# Fitting a minibinder to a DUF1380 family protein

An exposed β-strand edge and a greasy helical surface ask different things of a binder. The strand needs backbone hydrogen bonds in register, while the helices need nonpolar side chains shaped to cover them without burying nearby polar groups unpaired. This site on a DUF1380 family protein from Klebsiella aerogenes poses both problems to a 90-residue minibinder.

All structures and binding effects here are computed, not measured.

Target sequence: MYGTRNEVTARLAQMYPGDEAIALFVWDTDCVKTQDEAMSDSEAAEVLALIGHMPAEVWQEEGITFATVQSLLAQCREEERQIRVPAVLLAKLVLAVEQSQWPQEWAARDVGQPVPEAVVRTLGMAAQVRALLQK

Starting binder: SAMTREEAERRLALNRDVLPAVREILASVEPSDSPITLVVYDEDSDDPDYEDEAVASIKFDSATELRDFLQDVIEKLEEVIAQLEAELAQ

The predicted pose of the binder on its target:
Amino acid sequence: MYGTRNEVTARLAQMYPGDEAIALFVWDTDCVKTQDEAMSDSEAAEVLALIGHMPAEVWQEEGITFATVQSLLAQCREEERQIRVPAVLLAKLVLAVEQSQWPQEWAARDVGQPVPEAVVRTLGMAAQVRALLQK
Amino acid sequence: SAMTREEAERRLALNRDVLPAVREILASVEPSDSPITLVVYDEDSDDPDYEDEAVASIKFDSATELRDFLQDVIEKLEEVIAQLEAELAQ
Repeated sequence: MYGTRNEVTARLAQMYPGDEAIALFVWDTDCVKTQDEAMSDSEAAEVLALIGHMPAEVWQEEGITFATVQSLLAQCREEERQIRVPAVLLAKLVLAVEQSQWPQEWAARDVGQPVPEAVVRTLGMAAQVRALLQK
Repeated sequence: SAMTREEAERRLALNRDVLPAVREILASVEPSDSPITLVVYDEDSDDPDYEDEAVASIKFDSATELRDFLQDVIEKLEEVIAQLEAELAQ
């Protein structure tokens, strides 16, 4: 179970509508960060969500331990290590950027003025990306 | 020099083609302080045993930094589209 205090409370009331006794063990981001002080707040929130969505069979059998937190953290970091983008999309983006900048570059050159730094920087990055795509 | 109507239409089509794809990438990246690499791949490569899947890669110090970059790109594309639409409506 994972959510805000209000969401969790509403779900508990739905699951246990009577007066039966239940036991709760509560985790928050501070509990998660205790297992790895270098963990960012964003990473701790992701690990906490994974803990809360864990099937009851899993944590009832093995518990939630230091190794559990480290395994979930590694999973989060692996999923965020790469994002894949098609080369065709990036080439189109580079062209769109250049077309937006070329009028400003040529206007400056036509009157003998220096090209604005932002335009030089943007066109330079576009040229670097284009060179990478042509390998 | 003044941009022709045909050229404006080509640029508008390009920006309109790219914008939703960039939005989809942004939606796929969760905010995080963890490093992330943007990997550029060749869509037409269908060699199952080819070990070099990447044409290029760009490393960001955090997923949040990549998201901020993508958001800046989206805003620029939207700006250019609006400008071209206004010019073509004259």

Initially, the binder's first strand pairs with the target backbone from Arg81 to Ala87, while its two helices meet the target helix around Leu93. Each variant is built on, and compared with, the best design so far, called the incumbent.

## 1. V80I

With V80I, predicted binding holds steady. Val80, on the binder's second helix, only grazes target Ser100, and isoleucine's extra carbon makes a firmer contact. Covering a small polar residue probably earns little, and the starting design stays.

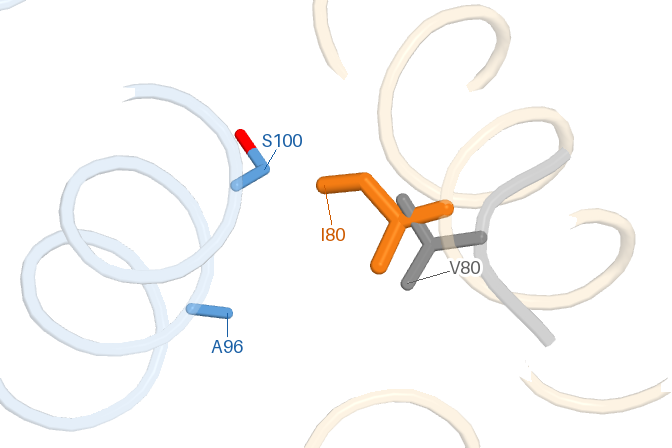
V80I beside target Ala96 and Ser100, with the old side chain gray, the new one orange and target residues blue. Throughout, dashed lines are the polar contacts of just the one model drawn; a bond that most other predictions lack is treated as absent in the text.

## 2. R11S/P31N/V55W

After R11S/P31N/V55W, the modelled affinity is lower. Arg11, on the binder's first helix, lies against target Gln99 and hydrogen-bonds to its backbone, and the short serine does neither. Binder loop position 31 has no stable contact either way. On the second strand, Trp55 gains a backbone hydrogen bond to target Lys135.

New packing appears elsewhere too, but the gains evidently fall short. Losing the arginine is one plausible cause, though no mutation is isolated, and all three are dropped.

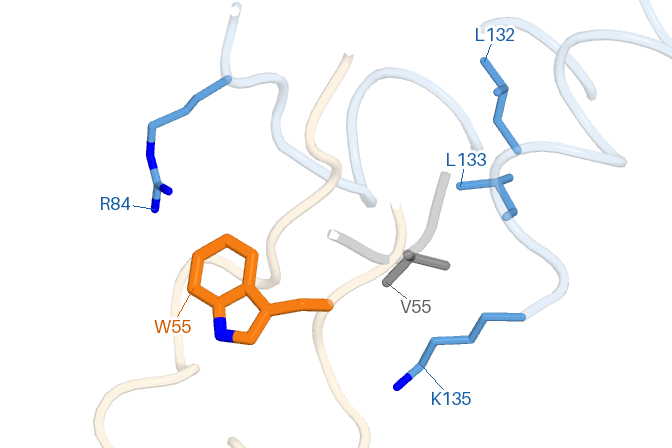
V55W with target Arg84, Leu132, Leu133 and Lys135.

## 3. D17Q

Once D17Q is introduced, the binder is predicted to be neither tighter nor weaker. Its first-helix Asp17 forms a salt bridge with target Lys92, which glutamine replaces with a hydrogen bond and side-chain packing. Binder Phe69 also reaches target Met125. A negative charge seems optional here, but the incumbent keeps its aspartate.

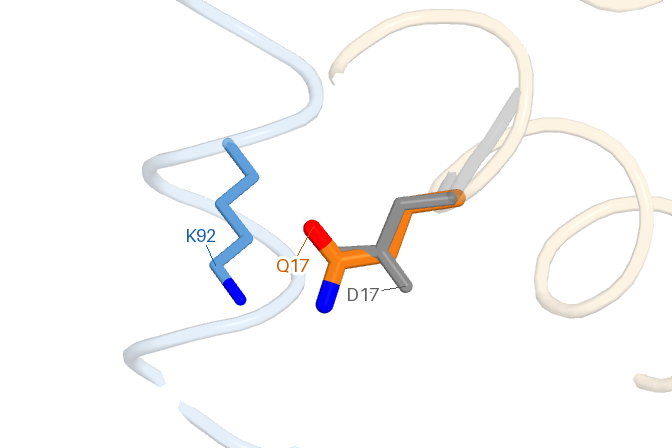
D17Q beside target Lys92, with the old binder laid onto the new pose.

## 4. S34G/D68N/F69Y

The computed interaction between the target and the S34G/D68N/F69Y variant benefits. None of these binder positions, 34 in a loop and 68 and 69 on the second helix, holds a stable target contact before or after. Elsewhere, binder Ile58 settles against target Leu132.

Glycine might let the loop relax, but the contacts do not explain which mutation helps. This variant becomes the incumbent.

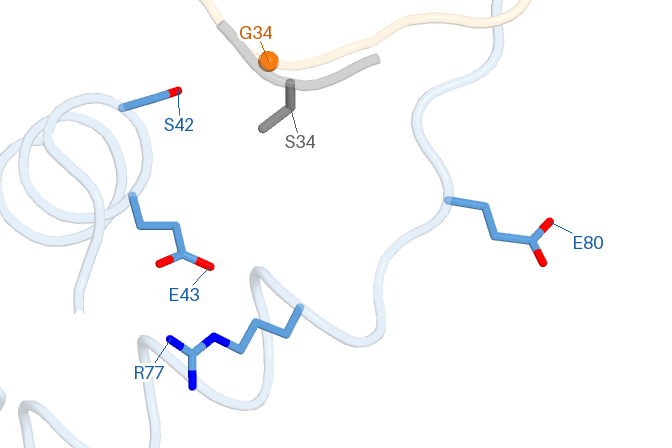
S34G with the target's Ser42, Glu43, Arg77 and Glu80.

## 5. E30K

With E30K, binding stays level, according to the model. Binder loop residue Glu30 only brushes target Arg81, and lysine makes no lasting contact. A hydrogen bond from binder Ser32 to that arginine also disappears, suggesting that these loop contacts contribute little. The mutation is not kept.

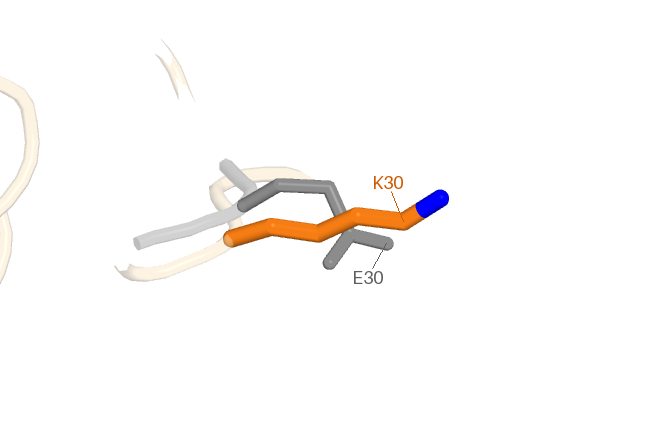
E30K with the old binder laid onto the new pose and no target residue close enough to draw.

## 6. D17R

After D17R, the predicted affinity is far lower. The binder's aspartate had paired with target Lys92, and arginine puts a long, positively charged side chain in its place. Repulsion is a reasonable inference, since neutral glutamine is tolerated. However, this variant cannot be placed reliably on the target, so its contacts are unknown. Asp17 stays.

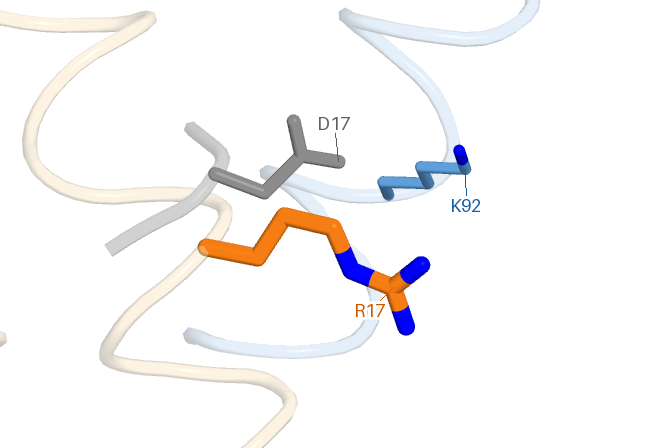
D17R with target Lys92.

## 7. R11Y/T37S/V55F

Once R11Y/T37S/V55F is introduced, the design is expected to bind more weakly. Binder Tyr11 still rests against target Gln99. Ser37 preserves the strand pairing with target Arg81 and Ile83, which uses only backbone atoms. Phe55 fits against target Ala87 and Leu133, where valine made only glancing contacts, but binder Leu38 loses touch with target Ile83.

A bulky residue at 55 may disturb the neighboring strand. As in variant 2, though, it arrives together with the loss of Arg11, so the effects cannot be separated. The incumbent stands.

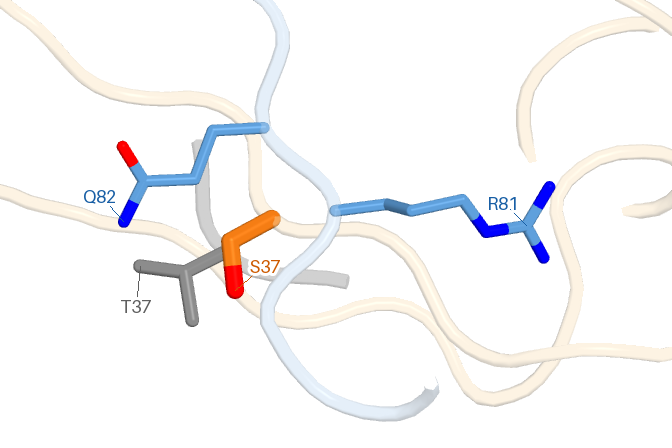
T37S alongside target Arg81 and Gln82.

## 8. L38I

The interaction between the target and the L38I variant improves in the prediction. On the binder's pairing strand, both side chains touch target Ile83 and Val85. Isoleucine branches at its β-carbon and favors strand conformations, so it may steady this segment.

The binder's first helix also shifts its contacts. Met3 and Arg11 reach target Trp102, Arg11 leaves target Gln99, and Leu14 trades target Lys92 and Leu95 for Gln99. The gain belongs to L38I, even if part of its effect is indirect, and it is carried forward.

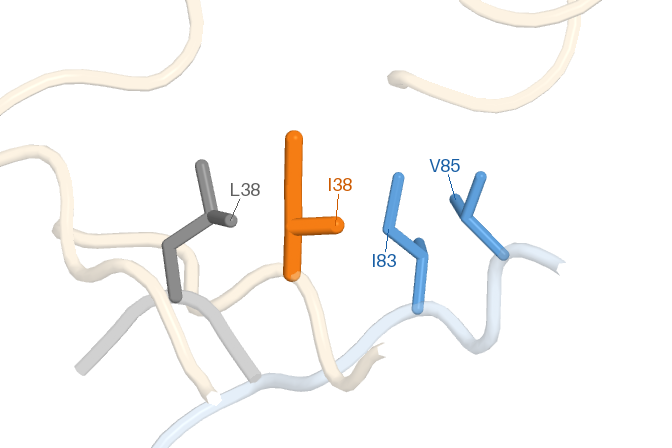
L38I against target Ile83 and Val85.

## 9. N15L

With N15L, modelled binding drops sharply. Asn15, on the binder's first helix, touches and hydrogen-bonds to target Gln99. Leucine's side chain cannot make that bond and meets target Ala96 instead. The helix contacts that arrived with L38I also revert, including those to target Trp102.

The asparagine may help position the helix, a job that extra hydrophobic surface cannot do. It stays.

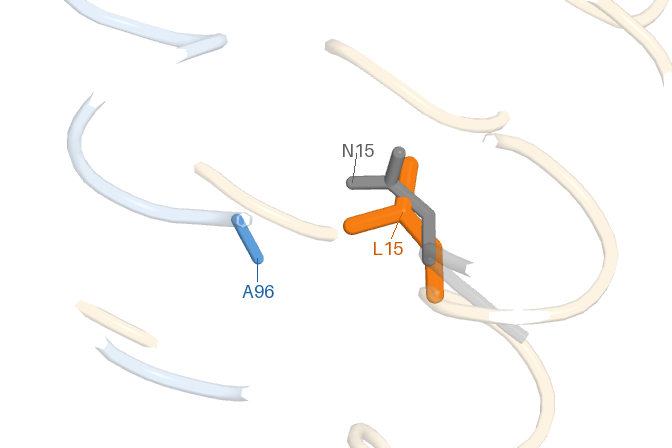
N15L near target Ala96, with the old binder laid onto the new pose.

## 10. S1T/V40A/K59M

After S1T/V40A/K59M, the computed affinity is about the same. Binder positions 1 and 59 have no persistent target partner in either form. On the pairing strand, Ala40 still reaches target Ala87 and Leu90, so a smaller side chain seems sufficient. Binder Ile25 lets go of target Val85, and Ser32 of target Arg81, with no clear net cost. None of these mutations is kept.

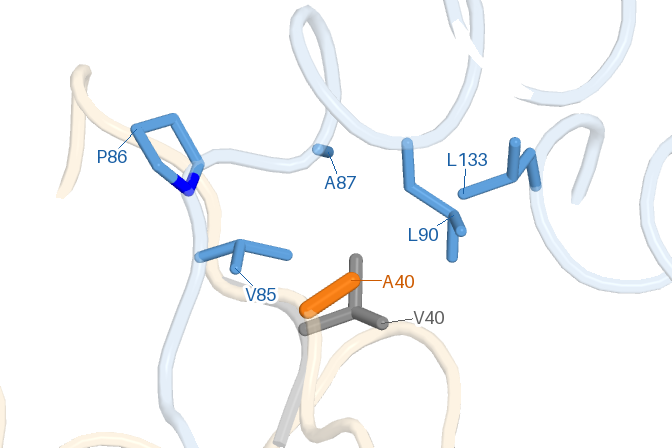
V40A among target Val85, Pro86, Ala87, Leu90 and Leu133.

## 11. L14I

Once L14I is introduced, the predicted grip neither tightens nor loosens. This first-helix residue keeps its contact with target Gln99 and adds target Leu95, while binder Ile36 loses target Ile83. The nonpolar gain and loss may cancel, and Leu14 remains.

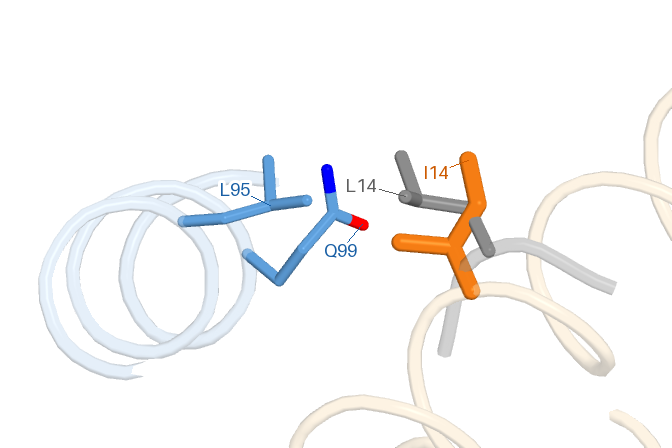
L14I beside target Leu95 and Gln99.

## 12. D17G

The modelled interaction between the target and the D17G variant is essentially unaffected. Glycine removes the salt bridge to target Lys92 altogether, while binder Val73 picks up target Val97.

Taken with the glutamine and arginine results, this suggests that avoiding a large positive residue at 17 matters more than supplying a negative one. The incumbent is unchanged.

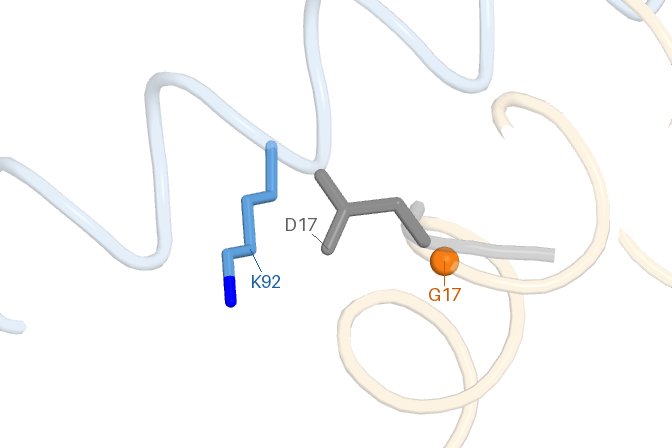
D17G with target Lys92.

## 13. I36L/V80I

With I36L/V80I, predicted binding rises. At the start of the binder's pairing strand, Leu36 keeps hold of target Ile83 and also reaches target Arg81, whose long hydrocarbon stem can suit a nonpolar neighbor. Binder position 80 touches target Pro103 as either valine or isoleucine.

The neutral result for V80I in variant 1 points toward I36L, but position 80 had a different partner then, so the credit is uncertain. Both mutations join the incumbent.

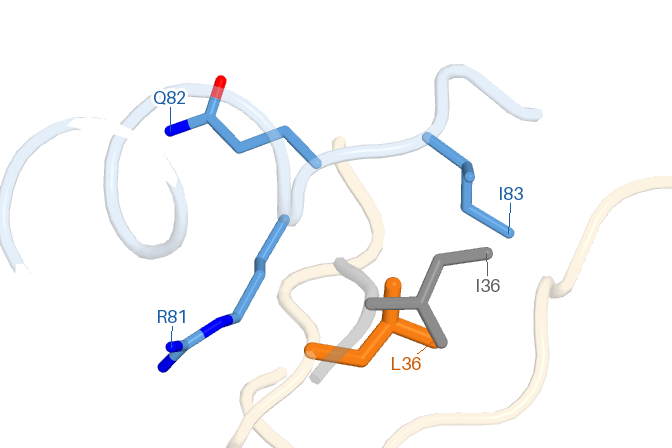
I36L with target Arg81, Gln82 and Ile83.

## 14. S28M/E43P/Y69F

After S28M/E43P/Y69F, the expected affinity is higher. At the end of the binder's first helix, Ser28 scarcely reaches target Ile83, whereas the longer, nonpolar methionine lies against it. Pro43 keeps the glutamate's contact with target Pro86 and may stiffen the binder's loop.

Binder Tyr69 by now touches target Val97, and returning it to phenylalanine removes a hydroxyl and adds contact with target Thr122. Each change makes the surface less polar, and any could contribute. All three are carried forward.

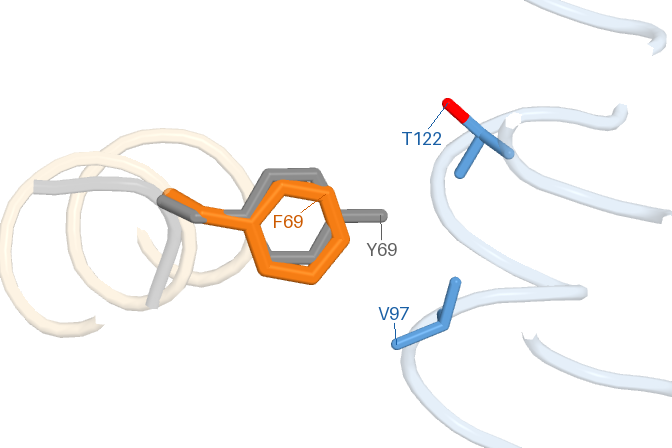
Y69F beside target Val97 and Thr122.

## 15. V18L/E53Q/V73I

Once V18L/E53Q/V73I is introduced, the design is computed to bind about as tightly as before. On the binder's helices, Leu18 extends beyond target Leu95 and Ala96 to Lys92 and Gln99, and Ile73 adds target Ser100 to Ala96 and Val97. Loop position 53 remains without a stable partner.

Binder Glu30 gains a salt bridge to target Arg81, but Ile25 and Met28 lose target Leu90 and Ile83, respectively. Added bulk in one place may loosen packing in another. The incumbent stays.

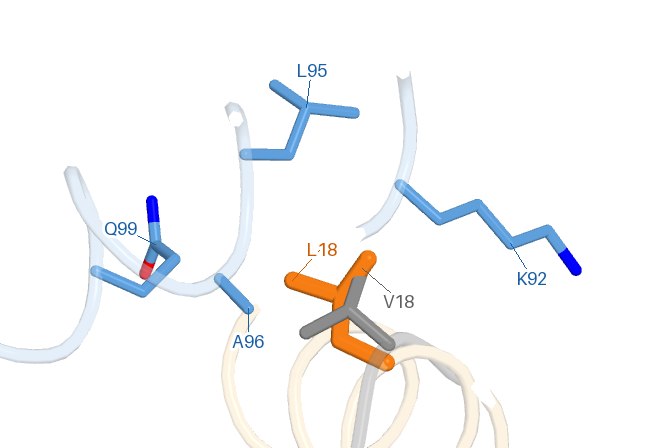
V18L among target Lys92, Leu95, Ala96 and Gln99.

## 16. A2N

The predicted interaction between the target and the A2N variant is about unchanged. Neither residue engages the target steadily from this spot near the binder's N-terminus, so the new amide presumably has nothing to offer. Ala2 is retained.

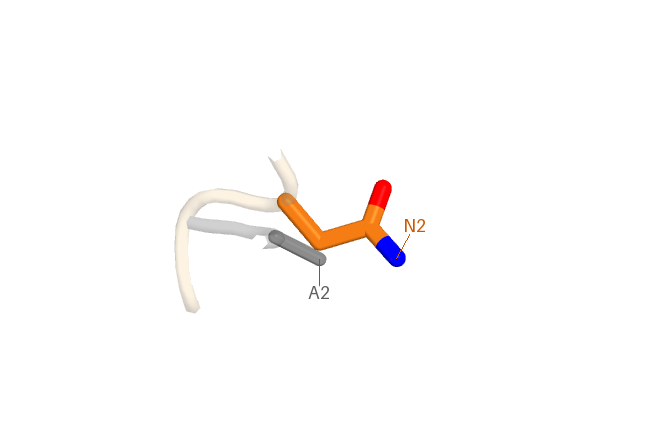
A2N, with no target residue near enough to draw.

## 17. V18L/E78Q

With V18L/E78Q, binding holds steady in the model. Binder Leu18 again adds target Lys92 and Gln99, while second-helix position 78 makes no lasting contact either way. This time binder Val73 loses target Val97. As in variant 15, wider contact at 18 comes with a loss elsewhere, and neither mutation is kept.

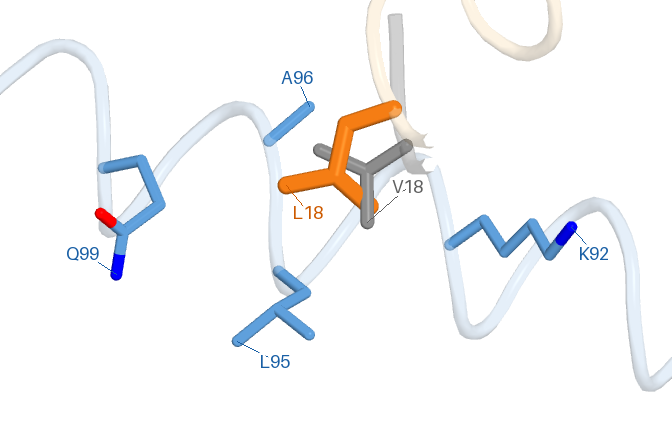
V18L with target Lys92, Leu95, Ala96 and Gln99.

## What this target wants

The best design is variant 14, which is predicted to bind far better than the start and has a confidently modelled interface. Its net mutations are S28M/S34G/I36L/L38I/E43P/D68N/V80I.

Final binder: SAMTREEAERRLALNRDVLPAVREILAMVEPSDGPLTIVVYDPDSDDPDYEDEAVASIKFDSATELRNFLQDVIEKLEEIIAQLEAELAQ

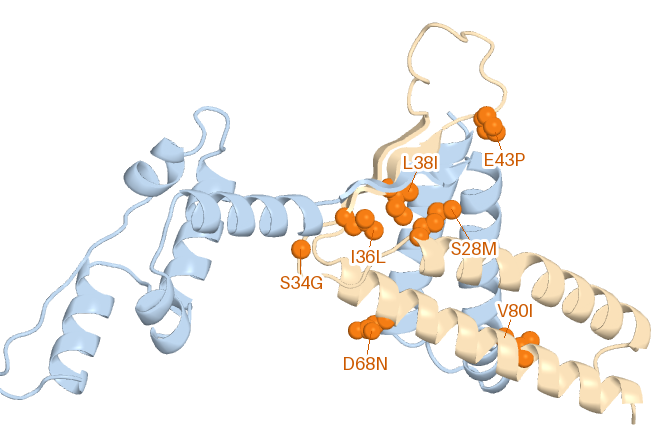
The final complex, with the target pale blue, the binder pale orange and side chains that differ from the start as orange spheres.

The predictions favor a binder built around strand pairing. Binder Thr37, Val39 and Tyr41 supply backbone hydrogen bonds to target Arg81, Ile83, Val85 and Ala87. Nonpolar side chains cover that strand, with β-branched Ile38 the only improvement traced to a single mutation. Met28 and Leu36 against target Ile83, and Pro43 against target Pro86, are favored as parts of combinations.

The target's helices call for fitted hydrophobic cover. Binder Val18, Val22 and Ile25 span target Leu89 to Ala96, while Phe69, Leu70, Val73, Leu77 and Ile80 follow the surface from target Leu93 to Pro103. Binder Ile58 meets target Val129 and Leu132. Variants that enlarge binder positions 18 and 73 bring no predicted gain.

On the binder's first helix, the predictions favor keeping Asn15 over leucine, although it has no steady contact in the final model. Position 17, facing target Lys92, accepts aspartate, glutamine or glycine, but arginine is best avoided. They also favor leaving Arg11, which ends up against target Trp102, and the small Val55 in place, since both variants that replace the arginine and add a bulky aromatic at 55 are predicted to bind more weakly.